# Designing a minibinder against a DUF192 protein

How can a small protein fit a surface where positively charged arginines and lysines lie among methionines and aromatic rings? It has to cover nonpolar groups without leaving charges or backbone hydrogen-bonding groups stranded. That is the problem posed by this site on a DUF192 domain-containing protein from Gammaproteobacteria.

Target sequence: MKKPSQISAHKSLKFFLISSLFFPATAFTEPKIINLKSILPNIEVADNFSSRRRGLMFRSSLQPNTGMLFVWEDYTPRCMWMKNTKIPLSIAFMSKEKEILEIYDMVPMSEASTCSKNKSAFALEVNKGWFKEHNISIGHIIDF

Starting binder: VFLEDEFMTPEGLRELLADLRERYGSARFRILELRRDPRGRVVFARIRVDGEEYDLPVDEAAR

Backbone model:
């Protein structure tokens, strides 16, 4: 009967030093990348003067998982407003690298400016609360 | 929406009205009232889009 070889292992592994304080030297995580089309399949693009000025003005609603991507060729701070815009919206301002720098909720019909503090090459407008619902926050990168 | 100019100018309003007519067509977009300045530039429009009315003034400082 072959059991003598299993008895000799009863000792060595149980006495590892437990507390070398190797707290995770690898707490460093990669930036989270969001595949935009997988969660926002209906994106309107505003990439010229007239489409950016119109934005989502004069609309009664924005369908679920529909948004507007604003695109600029230059790299400056951006100001947005909700004039003639009835849809409650959230906005994300993004860097050239498509990293979310700032997120704001905007009040329907307000003529107050919502301006980015950072330079922004892109902005994404979605229904209010959409970023929170999808666990999207500052520091995420939006792949689109 | 992007606030590119501090003011709605007569040129800006003219371009917006043309864009809305193209996007919505005559079935969904209608101009209800226009006002002009002495030079003939449109400085106010009242419009209807999908049954809702909007007043679109040119900013006083931009006239």
């Amino acid at each position: 009967m072959k059991k003598p070889s299993q008895i000799s292992a009863h000792k060595s592994l149980k006495f590892f030093l437990i507390s070398s304080l190797f707290f995770p030297a690898t707490a460093f995580t990669e930036p989270k990348i969001i595949n935009l089309k997988s969660i926002l399949p209906n994106i309107e693009v505003a990439d010229n003067f007239s489409s950016r000025r119109r934005g989502l003005m004069f609309r009664s609603s924005l369908q679920p998982n529909t948004g507007m991507l604003f695109v600029w060729e230059d790299y400056t701070p951006r100001c947005m407003w909700m004039k003639n815009t009835k849809i409650p919206l959230s906005i994300a301002f993004m860097s050239k690298e498509k990293e979310i720098l700032e997120i704001y909720d905007m009040v329907p019909m307000s003529e107050a400016s919502t301006c980015s503090k950072n330079k922004s090459a892109f902005a994404l407008e979605v229904n209010k609360g959409w970023f929170k619902e999808h666990n999207i926050s500052i520091g995420h990168i939006i792949d689109f | 929406v992007f606030l590119e100019d501090e003011f709605m100018t007569p040129e800006g309003l003219r371009e917006l009205l043309a864009d809305l007519r193209e996007r919505y067509g005559s079935a969904r977009f209608r101009i209800l009232e226009l006002r002009r300045d002495p030079r003939g530039r449109v400085v106010f429009a009242r419009i209807r889009v999908d049954g809702e009315e909007y007043d679109l003034p040119v900013d006083e400082a931009a006239r």

Every structure here, and every gain, loss or tie, is a computational estimate rather than a measurement. Each mutant is made from the incumbent, the best design so far, and its mutation is carried forward only if it comes out ahead.

## F to Q at position 2

Binder F2, in the N-terminal loop, touches target R52, F70, W72, R78 and M80 and shares a backbone hydrogen bond with R52. How does glutamine compare?

Prediction: Predicted affinity is about the same, so F2 stays. Glutamine keeps the backbone bond and adds hydrogen bonds to target R52 and W72, which may offset the lost nonpolar contact.

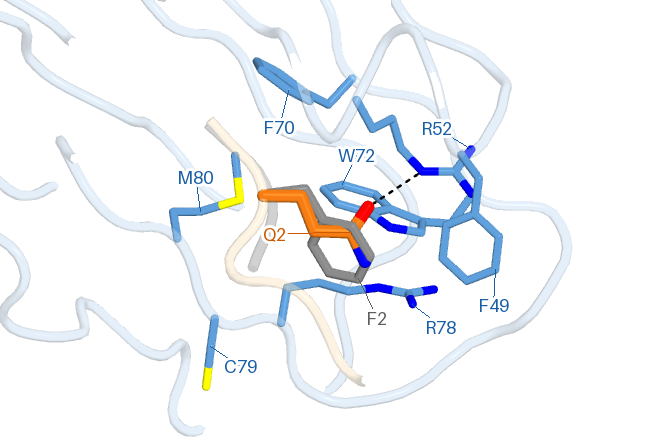
F to Q at position 2, with the old side chain gray, the new one orange, and target residues including R52, F70 and W72 blue. These views use one predicted model apiece and draw its polar contacts as dashes; the description keeps to bonds found in a majority of the models.

## I to D at position 47

Binder I47, on the second strand, rests against target F58. What does aspartate do here?

Prediction: The modelled interaction gets far weaker. The mutant cannot be placed reliably, so its contacts are unknown. Burying a charge beside an aromatic ring is probably costly.

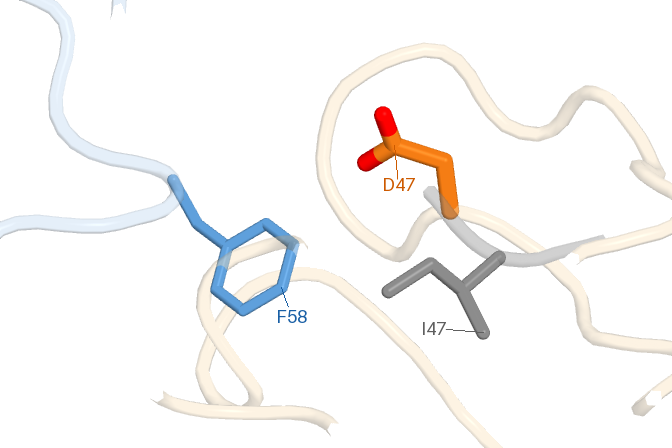
I to D at position 47 beside target F58, with the mutant laid onto the earlier pose.

## V to A at position 1

Binder V1 touches target R54, G55, L56, M57 and W81, and its backbone hydrogen-bonds to W81 and E125. What follows from shrinking it?

Prediction: The mutant comes out ahead in the prediction and becomes the incumbent. A1 keeps the contact with target M57 and the backbone bond to W81. A methyl group may fit this crowded spot more easily than a branched side chain.

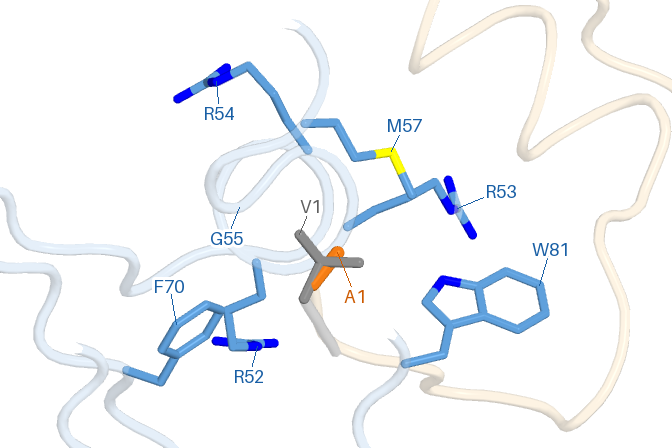
V to A at position 1, near target G55, M57 and W81.

## E to R at position 4

In the incumbent's loop, E4 touches target F49 and forms a salt bridge with target R52. What does reversing its charge do?

Prediction: Predicted affinity is lower. R4 finds no lasting partner, and an attraction to target R52 has probably become a repulsion.

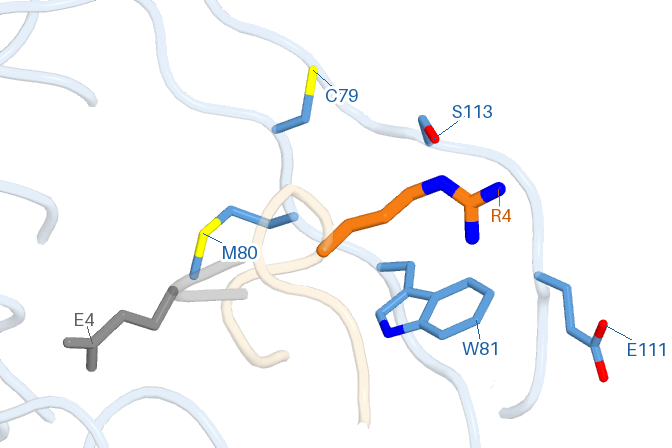
E to R at position 4 near target C79 and W81, with the old binder laid onto the new pose.

## F to A at position 2

Binder F2 lies among target R52, F70, W72, R78, C79 and M80. How does alanine fare in its place?

Prediction: It comes out behind in the prediction. The loop shifts, and A2 touches target M57 and takes over the backbone bond to target W81. Unlike glutamine, alanine offers no side-chain hydrogen bonds that might compensate for the ring.

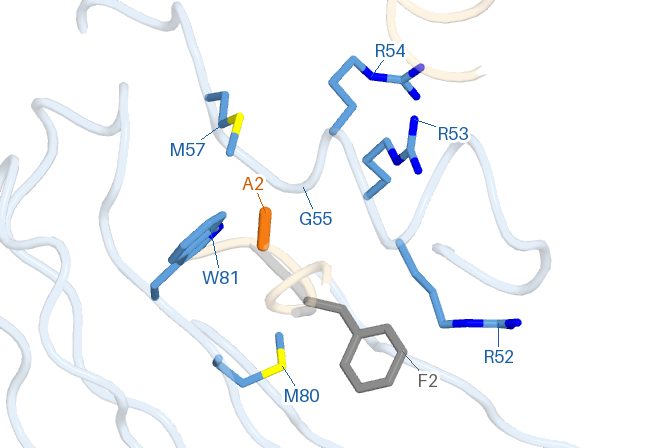
F to A at position 2, near target R52, M57 and W81.

## L to A at position 3

Binder L3, next along the loop, leans on target W81. What happens when it is shortened?

Prediction: The modelled interaction gets stronger, and A3 joins A1 in the incumbent. A3 touches target R52 and M80 and takes the R52 backbone bond from binder F2. Binder A1 moves its backbone bond from target W81 to target L56 and reaches M80 and M106. The smaller residue seems to let the loop slide along by one position.

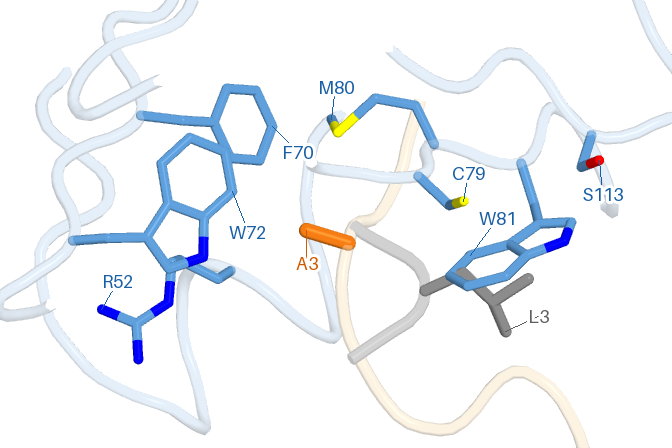
L to A at position 3, near target R52, M80 and W81.

## E to R at position 4, alongside A3

In the shifted loop, binder E4 touches target F49, R52 and R53, still pairing with R52. What does arginine do in this setting?

Prediction: The mutant falls behind in the prediction. R4 lies against target C79 and W81, with a backbone bond to C79. Binder E6 takes over the pairing with target R52, but binder D5 and E15 lose their salt bridges to target R53, which may outweigh the gains.

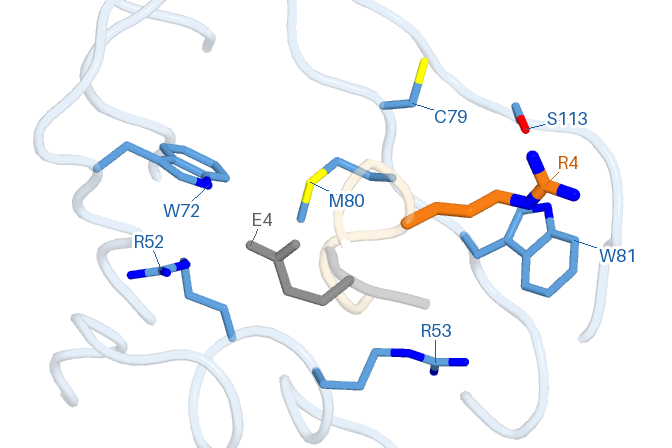
E to R at position 4, near target R52, R53, C79 and W81.

## D to N at position 5

Binder D5, also in the loop, contacts target R53 and forms a salt bridge with it. What if a neutral amide replaces the acid?

Prediction: Predicted affinity is far lower. N5 has no persistent target contact, and binder A3 and E4 stop resting against target R52. With side-chain size nearly unchanged, the missing charge is the likely cause.

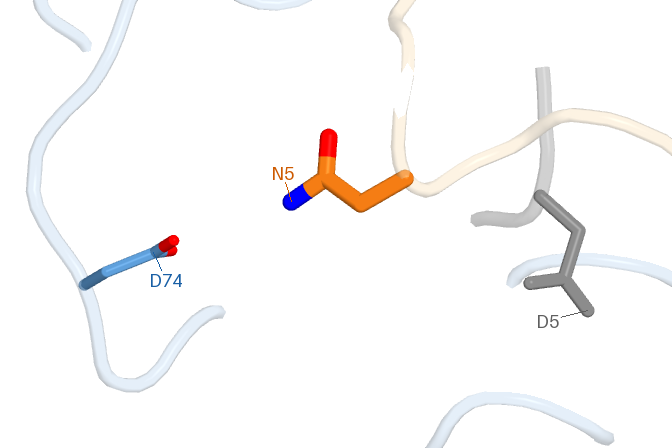
D to N at position 5 near target D74, with the old binder laid onto the new pose.

## Y to F at position 54

Binder Y54, on the third strand, touches target F58, N84 and K86. What is the effect of removing its hydroxyl?

Prediction: The modelled interaction gets much weaker. F54 keeps the same neighbours, while binder E4 and D5 lose their salt bridges. The local contacts do not explain so large a loss.

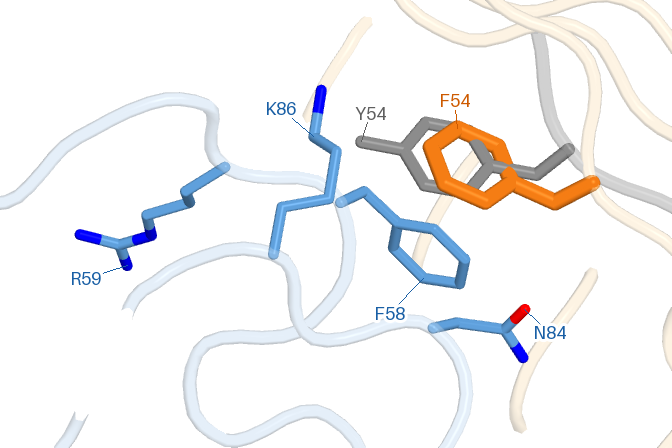
Y to F at position 54, beside target F58, N84 and K86.

## Y to N at position 54

With binder Y54 still against target F58, N84 and K86, how does a small polar replacement fare?

Prediction: Asparagine comes out behind in the prediction. It reaches only target F58. Together, the two replacements suggest that both tyrosine's reach and its polar tip matter.

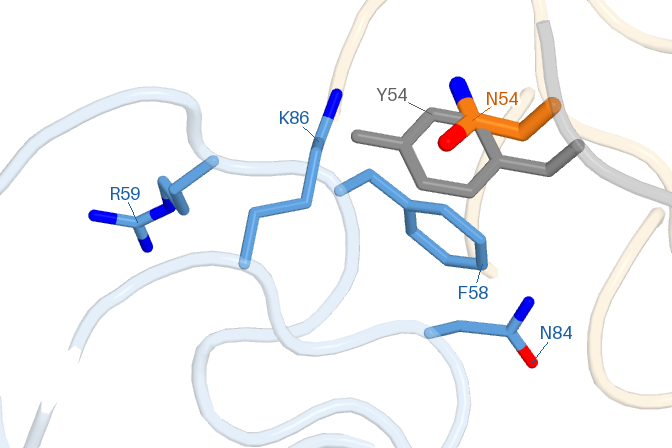
Y to N at position 54, beside target F58, N84 and K86.

## A to W at position 3

Binder A3 touches target R52 and M80, with a backbone bond to R52. What does a large ring do here?

Prediction: Predicted affinity is lower. W3 contacts target R53, M57 and W81, and binder A1 and F2 return to their earlier backbone partners. As with leucine, bulk appears to block the shifted arrangement.

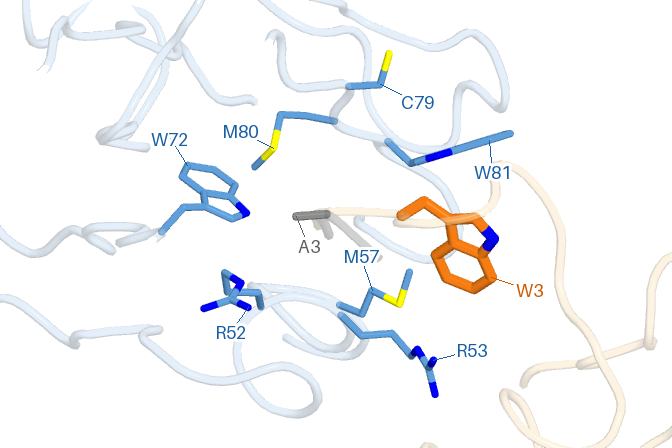
A to W at position 3, near target R53, M57 and W81.

## A to L at position 1

Binder A1 touches target M80 and M106, its backbone bonded to target L56 and E125. How does leucine compare?

Prediction: It comes out far behind in the prediction. L1 touches target M80, W81, M82 and E125 but loses those backbone bonds, and binder F2 loses its bond to target W81. The longer side chain probably displaces the loop.

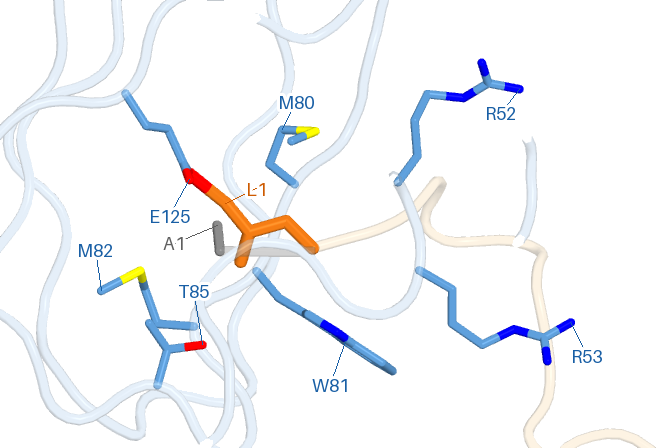
A to L at position 1, near target M80, W81, M82 and E125.

## E to L at position 6

Binder E6 lies in the loop against target W81. What does a nonpolar side chain do beside that ring?

Prediction: The modelled interaction gets weaker. L6 still touches target W81, while binder D59 loses its salt bridge to target K83. The cost may be indirect, since the local contact offers no explanation.

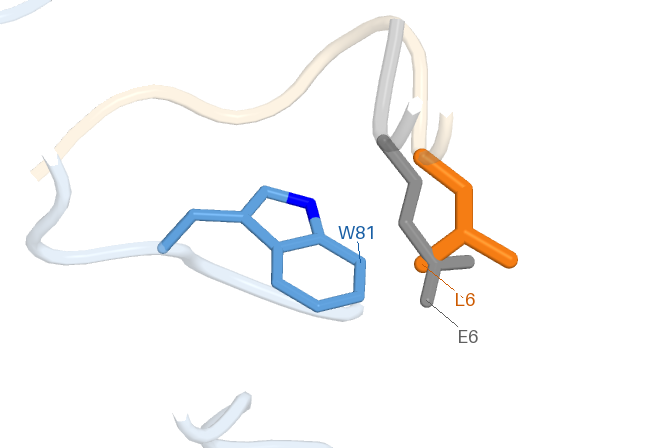
E to L at position 6, beside target W81.

## R to K at position 23

Binder R23, on the first helix, forms a salt bridge with target E44, but also touches target R54 and lies near target R59, both positive. What changes with lysine?

Prediction: Predicted affinity is higher, and K23 enters the incumbent. Its contacts are the same, so they do not explain the gain. Perhaps lysine's smaller charged group sits more easily beside the target's arginines.

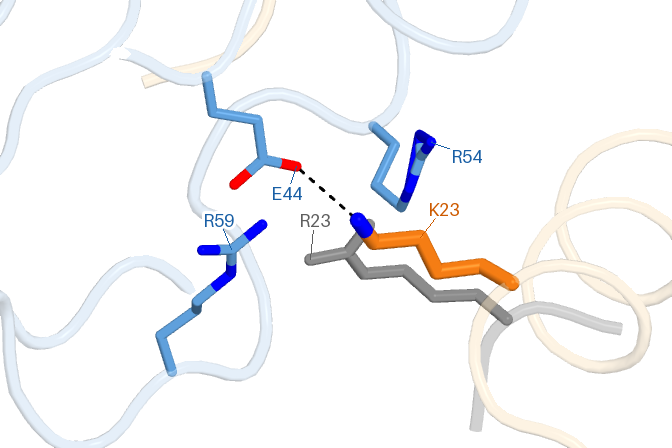
R to K at position 23, near target E44, R54 and R59.

## E to R at position 4, alongside K23

Binder E4 now touches target F49, R52 and R53, pairs with R52 and hydrogen-bonds to W72. How does charge reversal fare in this incumbent?

Prediction: The modelled interaction gets far weaker. R4 turns toward target C79 and W81, with hydrogen bonds to S113 and the C79 backbone. These apparently cannot replace an acid beside target R52.

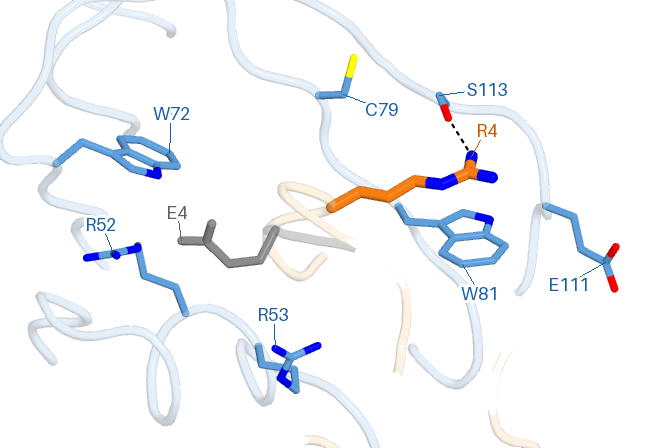
E to R at position 4, near target R52, C79, W81 and S113.

## F to A at position 2, alongside A3 and K23

Binder F2 now contacts target R53, M57, W81 and K83, with a backbone bond to W81. What does removing the ring do here?

Prediction: Predicted affinity is much lower. A2 keeps the backbone bond, but otherwise touches only target R53 and M57. Binder A3 leaves target M80, and binder E4 moves off target F49 and R52, suggesting that the ring helps position its neighbours.

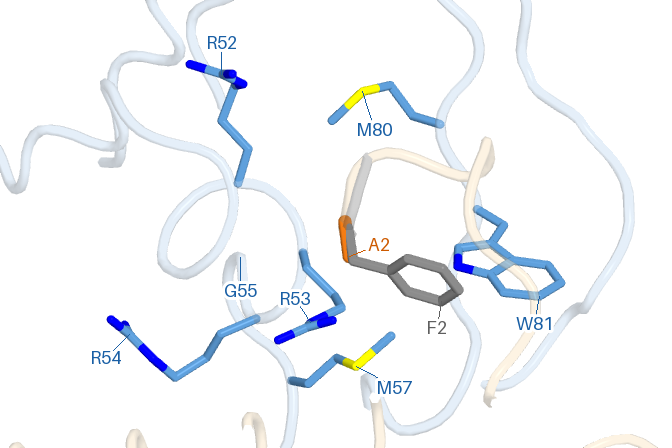
F to A at position 2, near target R53, M57 and W81.

## A to V at position 1

Binder A1 still sits against target M80 and M106, bonded through its backbone to target L56 and E125. What happens if the original valine returns?

Prediction: Valine comes out behind in the prediction. It recovers its starting contacts, and the backbone bond of binder F2 switches from target W81 back to R52. Extra bulk again seems to oppose the shifted loop.

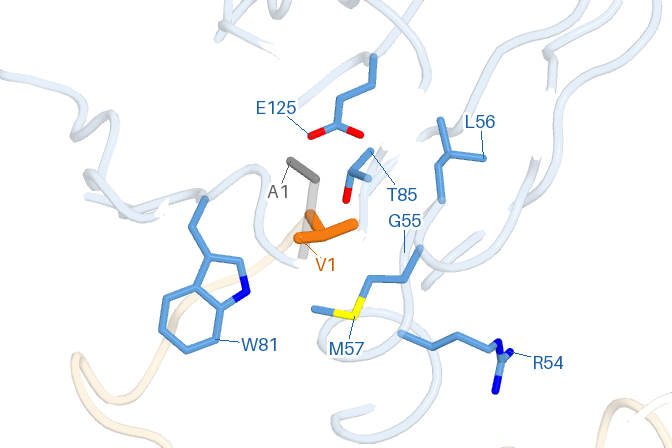
A to V at position 1, near target L56, M57, W81 and E125.

## F to P at position 7

Binder F7 is a loop residue with no sustained target contact. What effect does proline have?

Prediction: The modelled interaction gets weaker. P7 also lacks a lasting partner, but binder E4 loses its salt bridge to target R52. Proline's restricted backbone may reshape the loop from a distance.

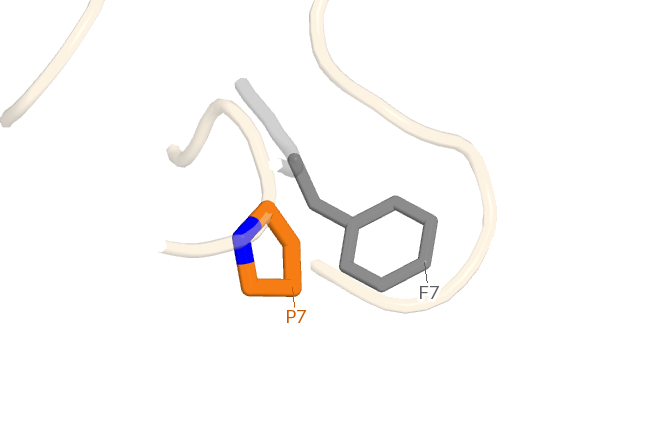
F to P at position 7, with the old binder laid onto the new pose and no target residue close enough to draw.

## D to A at position 19

Binder D19, on the first helix, forms a salt bridge with target R54. How does alanine compare?

Prediction: Predicted affinity is far lower. A19 only grazes target S50 and R54, and binder E4 moves away from target F49 and R52. The salt bridge probably anchors the helix and may indirectly steady the loop.

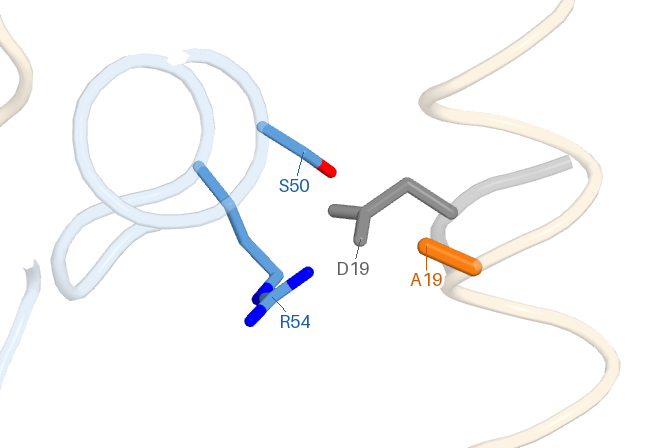
D to A at position 19, near target S50 and R54.

## The design with A1, A3 and K23

The best design overall carries V to A at position 1, L to A at position 3 and R to K at position 23. Its predicted affinity is far higher than the starting binder's, and its interface is modelled with confidence.

Final binder: AFAEDEFMTPEGLRELLADLREKYGSARFRILELRRDPRGRVVFARIRVDGEEYDLPVDEAAR

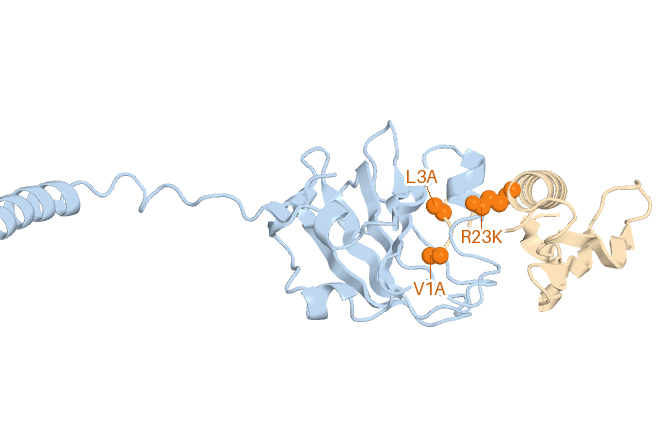
The whole final complex, with the target pale blue, the binder pale orange and the side chains that differ from the start as orange spheres.

## What this target wants from a binder

The predictions favor an N-terminal loop whose backbone hydrogen-bonds to target L56, W81 and R52, with alanines at binder positions 1 and 3 flanking a large residue at position 2. Phenylalanine serves there, and glutamine ties with it in the starting design but is untested in the shifted loop.

They also favor acids at binder positions 4, 5 and 19, near target R52, R53 and R54, although the D5 salt bridge is absent from the final model. Glutamate is preferred to leucine at position 6, and lysine to arginine at position 23. Target F58 is covered by binder L16, L20, I47, V49, Y54 and L56. Of these, only positions 47 and 54 are tested, and the results support a nonpolar residue and tyrosine, respectively.

The changes to avoid, according to the predictions, are bulk at binder positions 1 and 3, alanine at 2, proline at 7, a charge buried at 47, and loss or reversal of the acids that face the target's arginines.